Designing a nanobody against a bacterial histidine phosphotransferase

The surface that the nanobody came to cover on its target, a bacterial histidine phosphotransferase, was almost entirely helical, with a small contribution from a loop. It presented a mixture of hydrophobic side chains, small residues such as serine and alanine, and larger polar and charged groups. Every structure described here was predicted, and every binding outcome was inferred from those predictions rather than measured.

The target sequence was: MADLDWNKEFALEQADDDAALLGELLDIFKDSMISDLAAMKTGMDAGNAAQACEAAHSVKGAALSLGIVGISDVALAIEKDCRAGSLEICKKKYPLLLELQEELKKL

The starting nanobody, 114 residues long, was: QVQLVETGGGLVQPGGSLRLSCTASGFTVSLYWMTWYRQAPGKQRELVAVITGRSGITNYTDSVRGRFTISRDNTKNMVYLQMNSLKPEDTAVYYCNVFGDRSWGQGTQVTVSS

Predicted starting complex, target first:
């Protein structure tokens, strides 16, 4: 199983220890990840490393903000490779991002 | 070098409005979750509003929902906080930041007083 490696204590601190607010922010991330992964897939299929890079950067930023290290680490690896003009890591790790997205939905 | 500069604070009567601005340099605001926090005298800093990266989805703490609006201008690399129907309890220093970042600027003072 893919591991979110979630630093929940950090996330709660950023949301002023408000679990309801944190839940709303997690729901927002779930929605944004849907659109980002779709954009990443489109970029990957079109050979557009820049588009995949922007999508990876967006996923990484949201994951870092919420302390979800398992997603941010994968997104960072994809971003670095796409920034260099390569889609190799994106193609290899996209299935893992989909698994991590399924784990995110359980939150 | 990454910098965030808050402006637009001031003295306003209850029921009034202010618009705060956050000018960002060294990074692109639309790729990050951007936030406004505030800190009243003797209180801890609290989250006020958030706008998500690419999708631009917004959320607010309950005490300001319906009165405050966070927005951004990607061409100017700026984030805004429109504050309507201001109350004395909104008096605070307001800070703009990337969500999850623990480095703080000087902020901008908002004082709501008759």
């Amino acid at each position: 199983m893919a591991d979110l490696d979630w630093n929940k204590e950090f996330a709660l601190e950023q949301a002023d220890d408000d679990a309801a607010l944190l839940g709303e922010l997690l729901d927002i991330f779930k929605d944004s990840m849907i659109s980002d992964l779709a954009a990443m897939k489109t970029g990957m299929d079109a050979g557009n490393a820049a588009q995949a890079c922007e999508a990876a950067h967006s996923v990484k930023g949201a994951a870092l903000s919420l302390g979800i290290v398992g997603i941010s680490d994968v997104a960072l690896a994809i971003e670095k490779d796409c920034r260099a003009g390569s889609l190799e890591i994106c193609k290899k790790k996209y299935p893992l991002l989909l698994e991590l997205q399924e784990e995110l939905k359980k939150l | 070098q990454v910098q965030l500069v808050e402006t637009g604070g001031g003295l306003v009567q209850p029921g009034g409005s202010l618009r705060l601005s956050c000018t960002a340099s060294g990074f692109t605001v639309s790729l990050y979750w951007m936030t406004w926090y505030r800190q009243a005298p003797g209180k801890q800093r609290e989250l006020v509003a958030v706008i998500t990266g690419r999708s631009g989805i917004t959320n607010y703490t309950d005490s300001v929902r319906g009165r405050f609006t966070i927005s951004r201008d990607n061409t100017k690399n700026m984030v805004y906080l429109q504050m309507n129907s201001l109350k004395p309890e909104d008096t605070a220093v307001y800070y703009c930041n990337v969500f999850g970042d623990r480095s703080w600027g000087q902020g901008t003072q908002v004082t709501v007083s008759s």

Residues are numbered sequentially along each chain, not by an antibody scheme. Each round tested a substitution in one of the binder's three variable loops, CDR1 to CDR3, against the running best. At first this was the starting design, which could not be placed reliably on the target.

Round 1 tested R54K in CDR2, which was predicted to impair binding. Lysine kept the positive charge of arginine but replaced its broad guanidinium group with a compact amine. Neither design had a dependable position on the target, so contacts could not explain the difference, and arginine stayed.

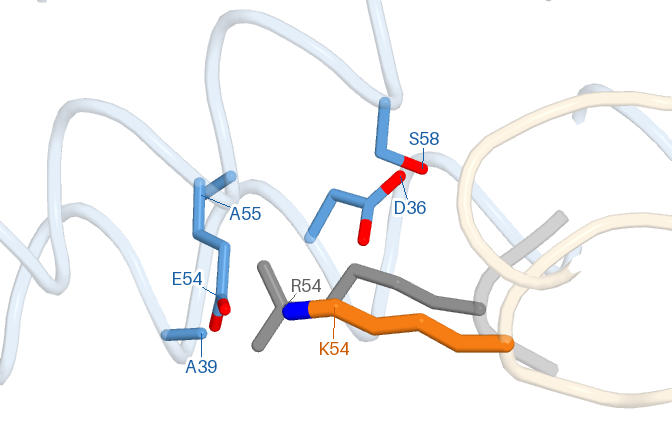
R54K is shown with the old side chain in gray, the new one in orange, and target residues including Asp36, Ala39 and Ser58 in blue. Throughout, dashed lines are the polar contacts of just the one model drawn; only those that persist from model to model count as bonds in the text.

In round 2, W33D in CDR1 was predicted to destabilize the complex. A large aromatic side chain gave way to a short acid that is costly to bury. Lost hydrophobic surface was a plausible cause, although the binding geometry was uncertain both before and after. The substitution was dropped.

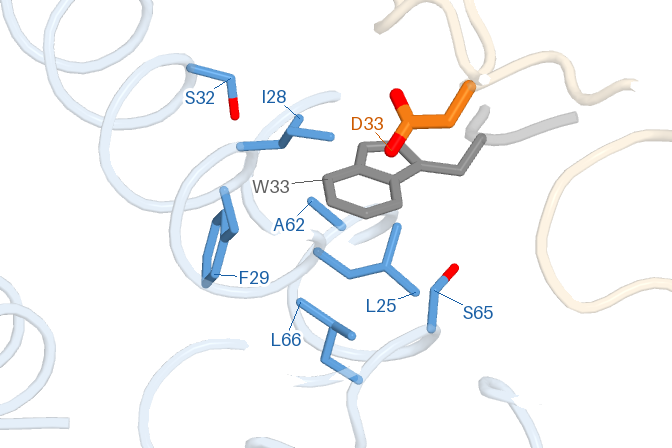
W33D is shown with target residues including Leu25, Ile28, Phe29 and Ala62.

Round 3 introduced F99R in CDR3, and the prediction was for impaired binding. A flat, nonpolar ring had become a flexible, positively charged chain. With no trustworthy placement for either version, the loss could not be traced to particular target residues, and phenylalanine was retained.

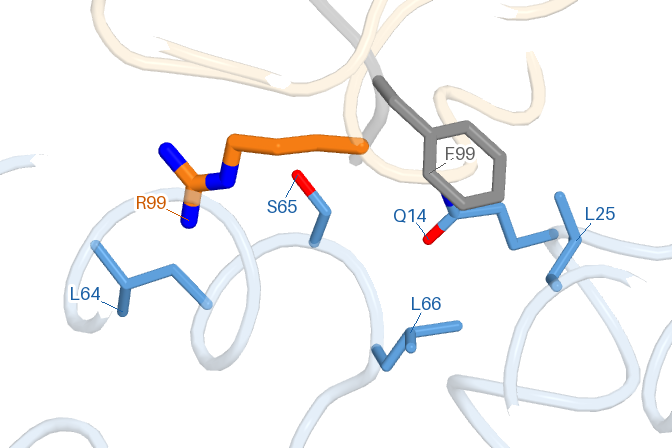
F99R is shown with target Gln14, Leu25, Leu64, Ser65 and Leu66.

W33I, in round 4, was predicted to destabilize the complex and was discarded. Isoleucine kept this CDR1 position hydrophobic but was smaller and branched. Taken with the aspartate result, this suggested that the size or flat shape of tryptophan mattered, although the structures were too uncertain to confirm it.

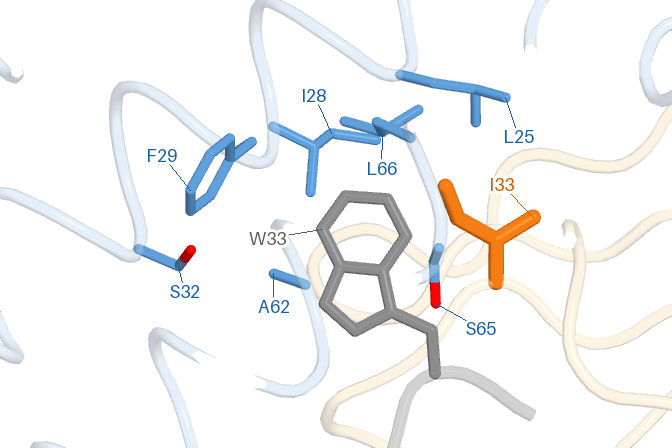
W33I is shown with target residues including Leu25, Ile28, Phe29 and Ser65.

Round 5 tried R54L in CDR2, which left predicted binding about the same. Leucine removed both the charge and the hydrogen-bonding groups of the side chain, so neither seemed essential at this stage. The binder's placement remained unresolved, and the running best did not change.

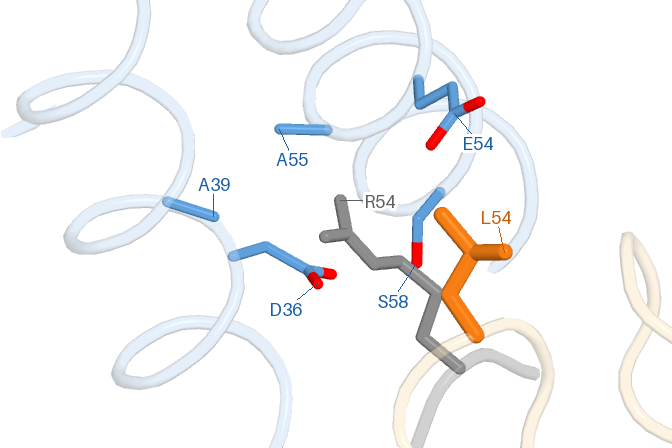
R54L is shown with target residues including Asp36, Ala39 and Ala55.

In round 6, G100L in CDR3 was predicted to impair binding. Glycine takes up little room and allows backbone angles that leucine does not readily adopt. Either property might have mattered to the loop, but there were no reliable contacts to decide between them, and glycine was kept.

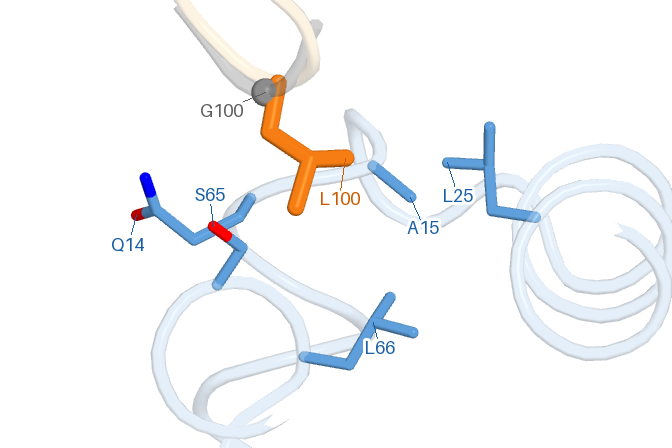
G100L is shown with the old binder laid onto the new pose, alongside target residues including Gln14, Ala15 and Ser65.

Round 7 made the CDR2 substitution I57K, which was predicted to destabilize the complex. A branched hydrocarbon was exchanged for a long chain ending in a positive charge, perhaps at the cost of a useful packing surface. Neither model was secure enough to show this, and isoleucine remained.

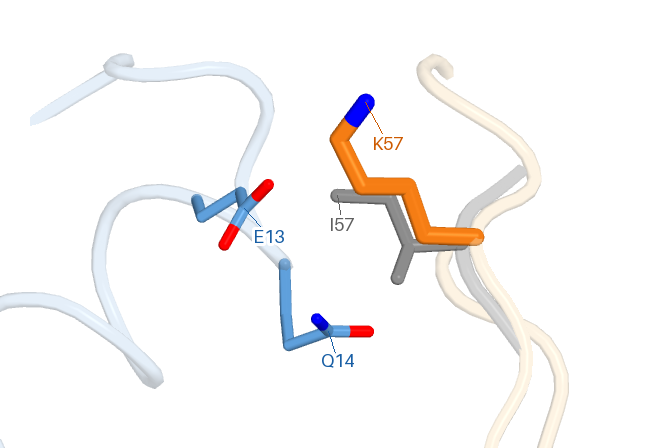
I57K is shown with the old binder laid onto the new pose, alongside target Glu13 and Gln14.

With R54G in round 8, the predicted stability of the complex was essentially unchanged. Removing this CDR2 side chain altogether had little effect, which agreed with the leucine result. The binder still lacked a well-defined orientation, and the substitution was not adopted.

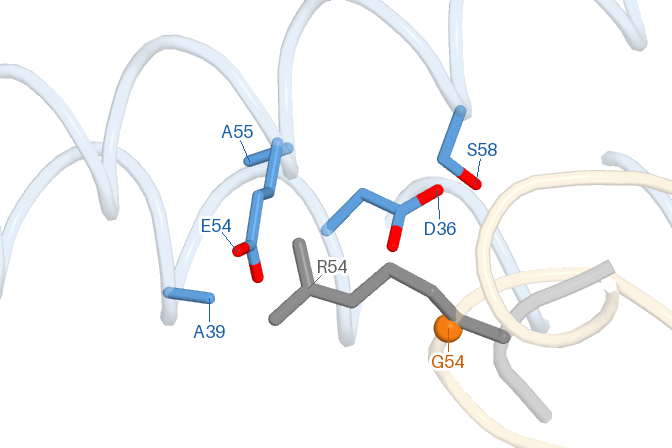
R54G is shown with target residues including Asp36, Glu54 and Ser58.

Round 9 tested R54Q, which made no appreciable difference to predicted binding. The neutral, polar glutamine lay against target His57, whereas the arginine had had no reliably assigned partner. That contact brought no evident advantage, so the starting design remained the running best.

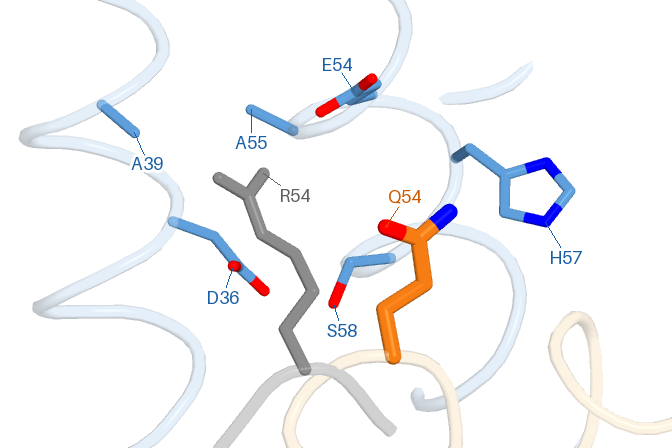
R54Q is shown with target residues including Asp36, His57 and Ser58.

In round 10, T52W in CDR2 was predicted to impair binding. Replacing a small threonine with a bulky indole could have crowded the loop or the interface, but the uncertain placement of both designs left the cause open. Threonine was retained.

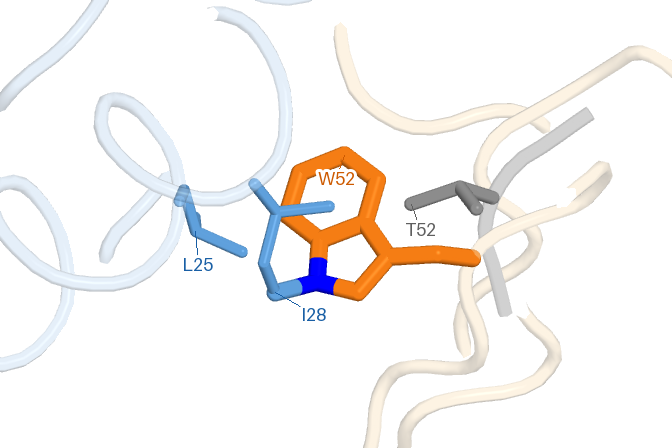
T52W is shown with target Leu25 and Ile28.

Round 11 introduced Y32E in CDR1, which was predicted to stabilize the complex greatly. The tyrosine had belonged to a binder with no settled position, whereas the glutamate packed against target His57 and formed a hydrogen bond with it. A carboxylate is a good acceptor for the NH of a histidine ring, and this pairing may have helped to locate the binder on the helical surface. The Y32E design became the running best.

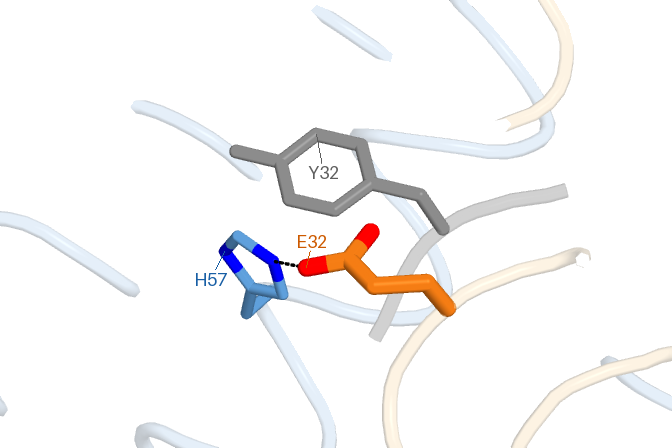
Y32E is shown with target His57.

In round 12, R54E was added to that design and was predicted to impair binding. In the running best, binder Arg54 packed against target Asp36 and Ser58 and formed a salt bridge with Asp36. Glutamate lost these contacts and put a negative charge near the aspartate, so an attraction had probably become a repulsion. The earlier tolerance of leucine, glycine and glutamine did not contradict this, since they were uncharged and had been tested before the binder had a defined position. Arginine stayed.

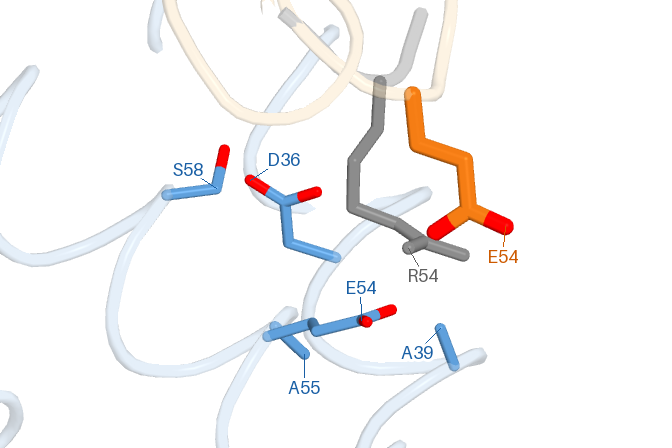
R54E is shown with target residues including Asp36, Ala39 and Ser58.

Round 13 tried V50P in CDR2, and binding was predicted to improve. Valine had only grazed target Leu25, while proline rested against target Ile28. Elsewhere in the loop, binder Thr52 and Ile57 gained packing against target Ser32, and binder Arg54 gained a hydrogen bond to the backbone of target Ser35 while giving up its packing on Ser58.

Proline offers a compact nonpolar ring, well suited to an isoleucine neighbor, and it also restricts the backbone. The spread of the changes suggested that it helped to seat CDR2 as a whole. V50P was carried forward with Y32E.

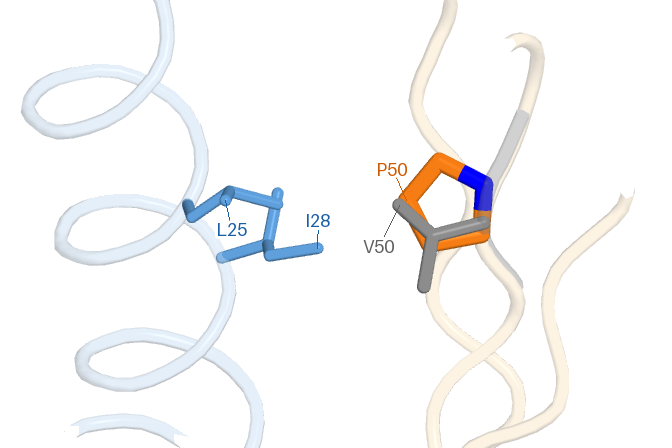
V50P is shown with target Leu25 and Ile28.

S55D, in round 14, was predicted to destabilize the complex. Both serine and aspartate packed against target Ser32 from this CDR2 position, so the local contact did not explain the result. Farther away, binder Arg54 regained its packing on target Ser58, but binder Trp33, Leu47 and Pro50 lost theirs on target Leu66, Leu25 and Ile28, respectively. An added negative charge beside a helix bearing Asp31 and Asp36 may have shifted the binder and loosened these hydrophobic contacts. The substitution was set aside.

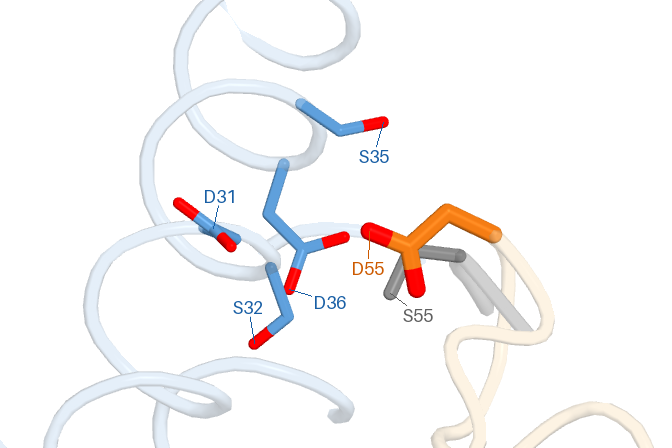
S55D is shown with target Asp31, Ser32, Ser35 and Asp36.

Round 15 tested L31R in CDR1, which was predicted to impair binding severely. Leucine had packed against target Glu54. Arginine instead lay against target His57, hydrogen-bonded to it through both backbone and side chain, and formed a salt bridge with target Glu79, but it also came close to the positive charge of target Arg83.

The new contacts looked mostly favorable and did not readily account for so large a loss. Repulsion from Arg83, the cost of stripping water from a charged group, or disturbance of the neighboring binder Glu32 might have outweighed them. Leucine was kept.

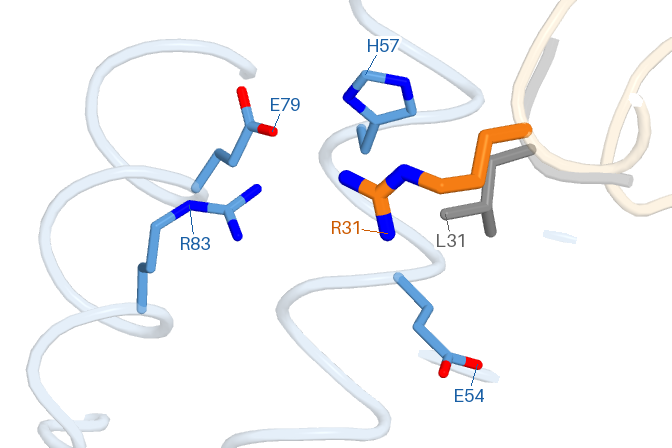
L31R is shown with target Glu54, His57, Glu79 and Arg83.

In round 16, G53L in CDR2 was predicted to destabilize the complex greatly. Glycine had made only glancing contact with target Ser58, yet with leucine in its place the binder could no longer be positioned reliably. There may have been no room for a side chain, or the loop may have needed a backbone shape favored by glycine. A residue could thus matter while hardly touching the target, and the running best stood.

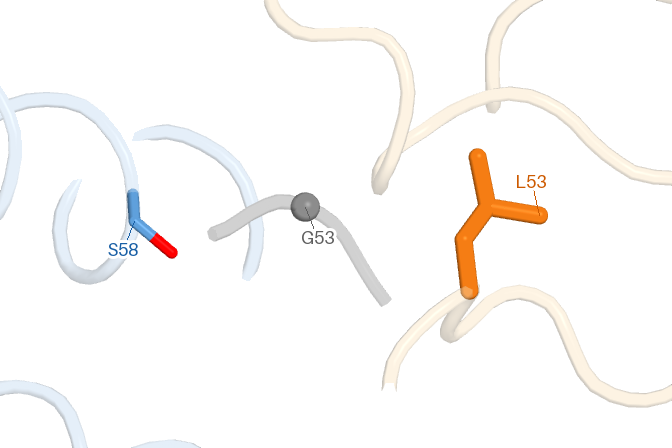
G53L is shown with the variant laid onto the earlier design's pose, alongside target Ser58.

Round 17 introduced F99Y in CDR3, and a large improvement in binding was predicted. Phenylalanine had packed against target Gln14, Leu25, Ser65 and Leu66, with a hydrogen bond from its backbone to Ser65. Tyrosine packed against target Gly61 and Leu64 instead. Relative to the running best, binder Glu32 gained packing on target His57, binder Trp33 gained packing on target Ser65, and binder Tyr37 gained a hydrogen bond to the backbone of target Gln14. Binder Trp33 and Ser55 lost their packing on target Leu66 and Ser32, respectively.

The added hydroxyl had no identified hydrogen-bond partner on the target, so its benefit was probably indirect. A glycine in a helix leaves a shallow space where a ring can lie, and moving the more polar ring there may have let neighboring residues settle more closely. The substitution was kept.

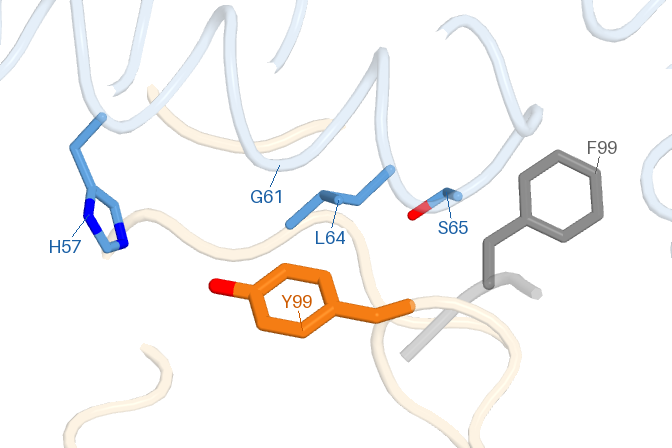
F99Y is shown with the old binder laid onto the new pose, alongside target His57, Gly61, Leu64 and Ser65.

The best design overall carried Y32E, V50P and F99Y. It was predicted to bind far better than the starting nanobody, and its interface was modelled with confidence.

Its sequence was: QVQLVETGGGLVQPGGSLRLSCTASGFTVSLEWMTWYRQAPGKQRELVAPITGRSGITNYTDSVRGRFTISRDNTKNMVYLQMNSLKPEDTAVYYCNVYGDRSWGQGTQVTVSS

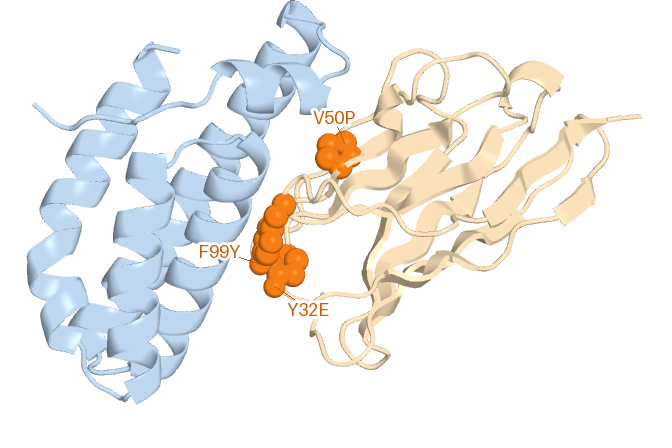
The whole final complex is shown with the target in pale blue, the binder in pale orange, and the side chains changed by Y32E, V50P and F99Y as orange spheres.

Taken together, the predictions favored a binder that covered the target's hydrophobic patch around Leu25 and Ile28. Binder Trp33 spanned target Leu25, Ile28, Phe29, Ala62 and Ser65, and its large aromatic ring was preferred to both aspartate and isoleucine. Binder Pro50, Thr52 and Ile57 gathered compact, uncharged side chains around target Ile28, while the framework residue Leu47 covered target Leu21 and Leu25. At binder position 99, the preferred residue was a tyrosine lying against target Gly61 and Leu64.

Around that patch, the predictions favored matched polar partners. Binder Glu32 supplied a hydrogen bond to target His57, with the nonpolar binder Leu31 beside it on target Glu54 and His57. Binder Arg54 paired with target Asp36 and hydrogen-bonded to Ser35 and Ser58. Further links ran from binder Tyr37 to target Gln14, from the Leu47 backbone to Asp16, from Ser55 to Ser32, from Asn59 to Glu24 and from Arg102 to Glu13, although of these binder positions only 55 was varied.

The predictions disfavored acids at binder positions 54 and 55, bulky replacements for Thr52, Gly53 and Gly100, arginine at positions 31 and 99, and lysine at positions 54 and 57. The evidence from the early rounds was harder to interpret, because the binder then had no settled position. Overall, the modelled complex fared best with uncharged side chains on the hydrophobic patch, the loop glycines at 53 and 100 left in place, and charged residues set against complementary partners.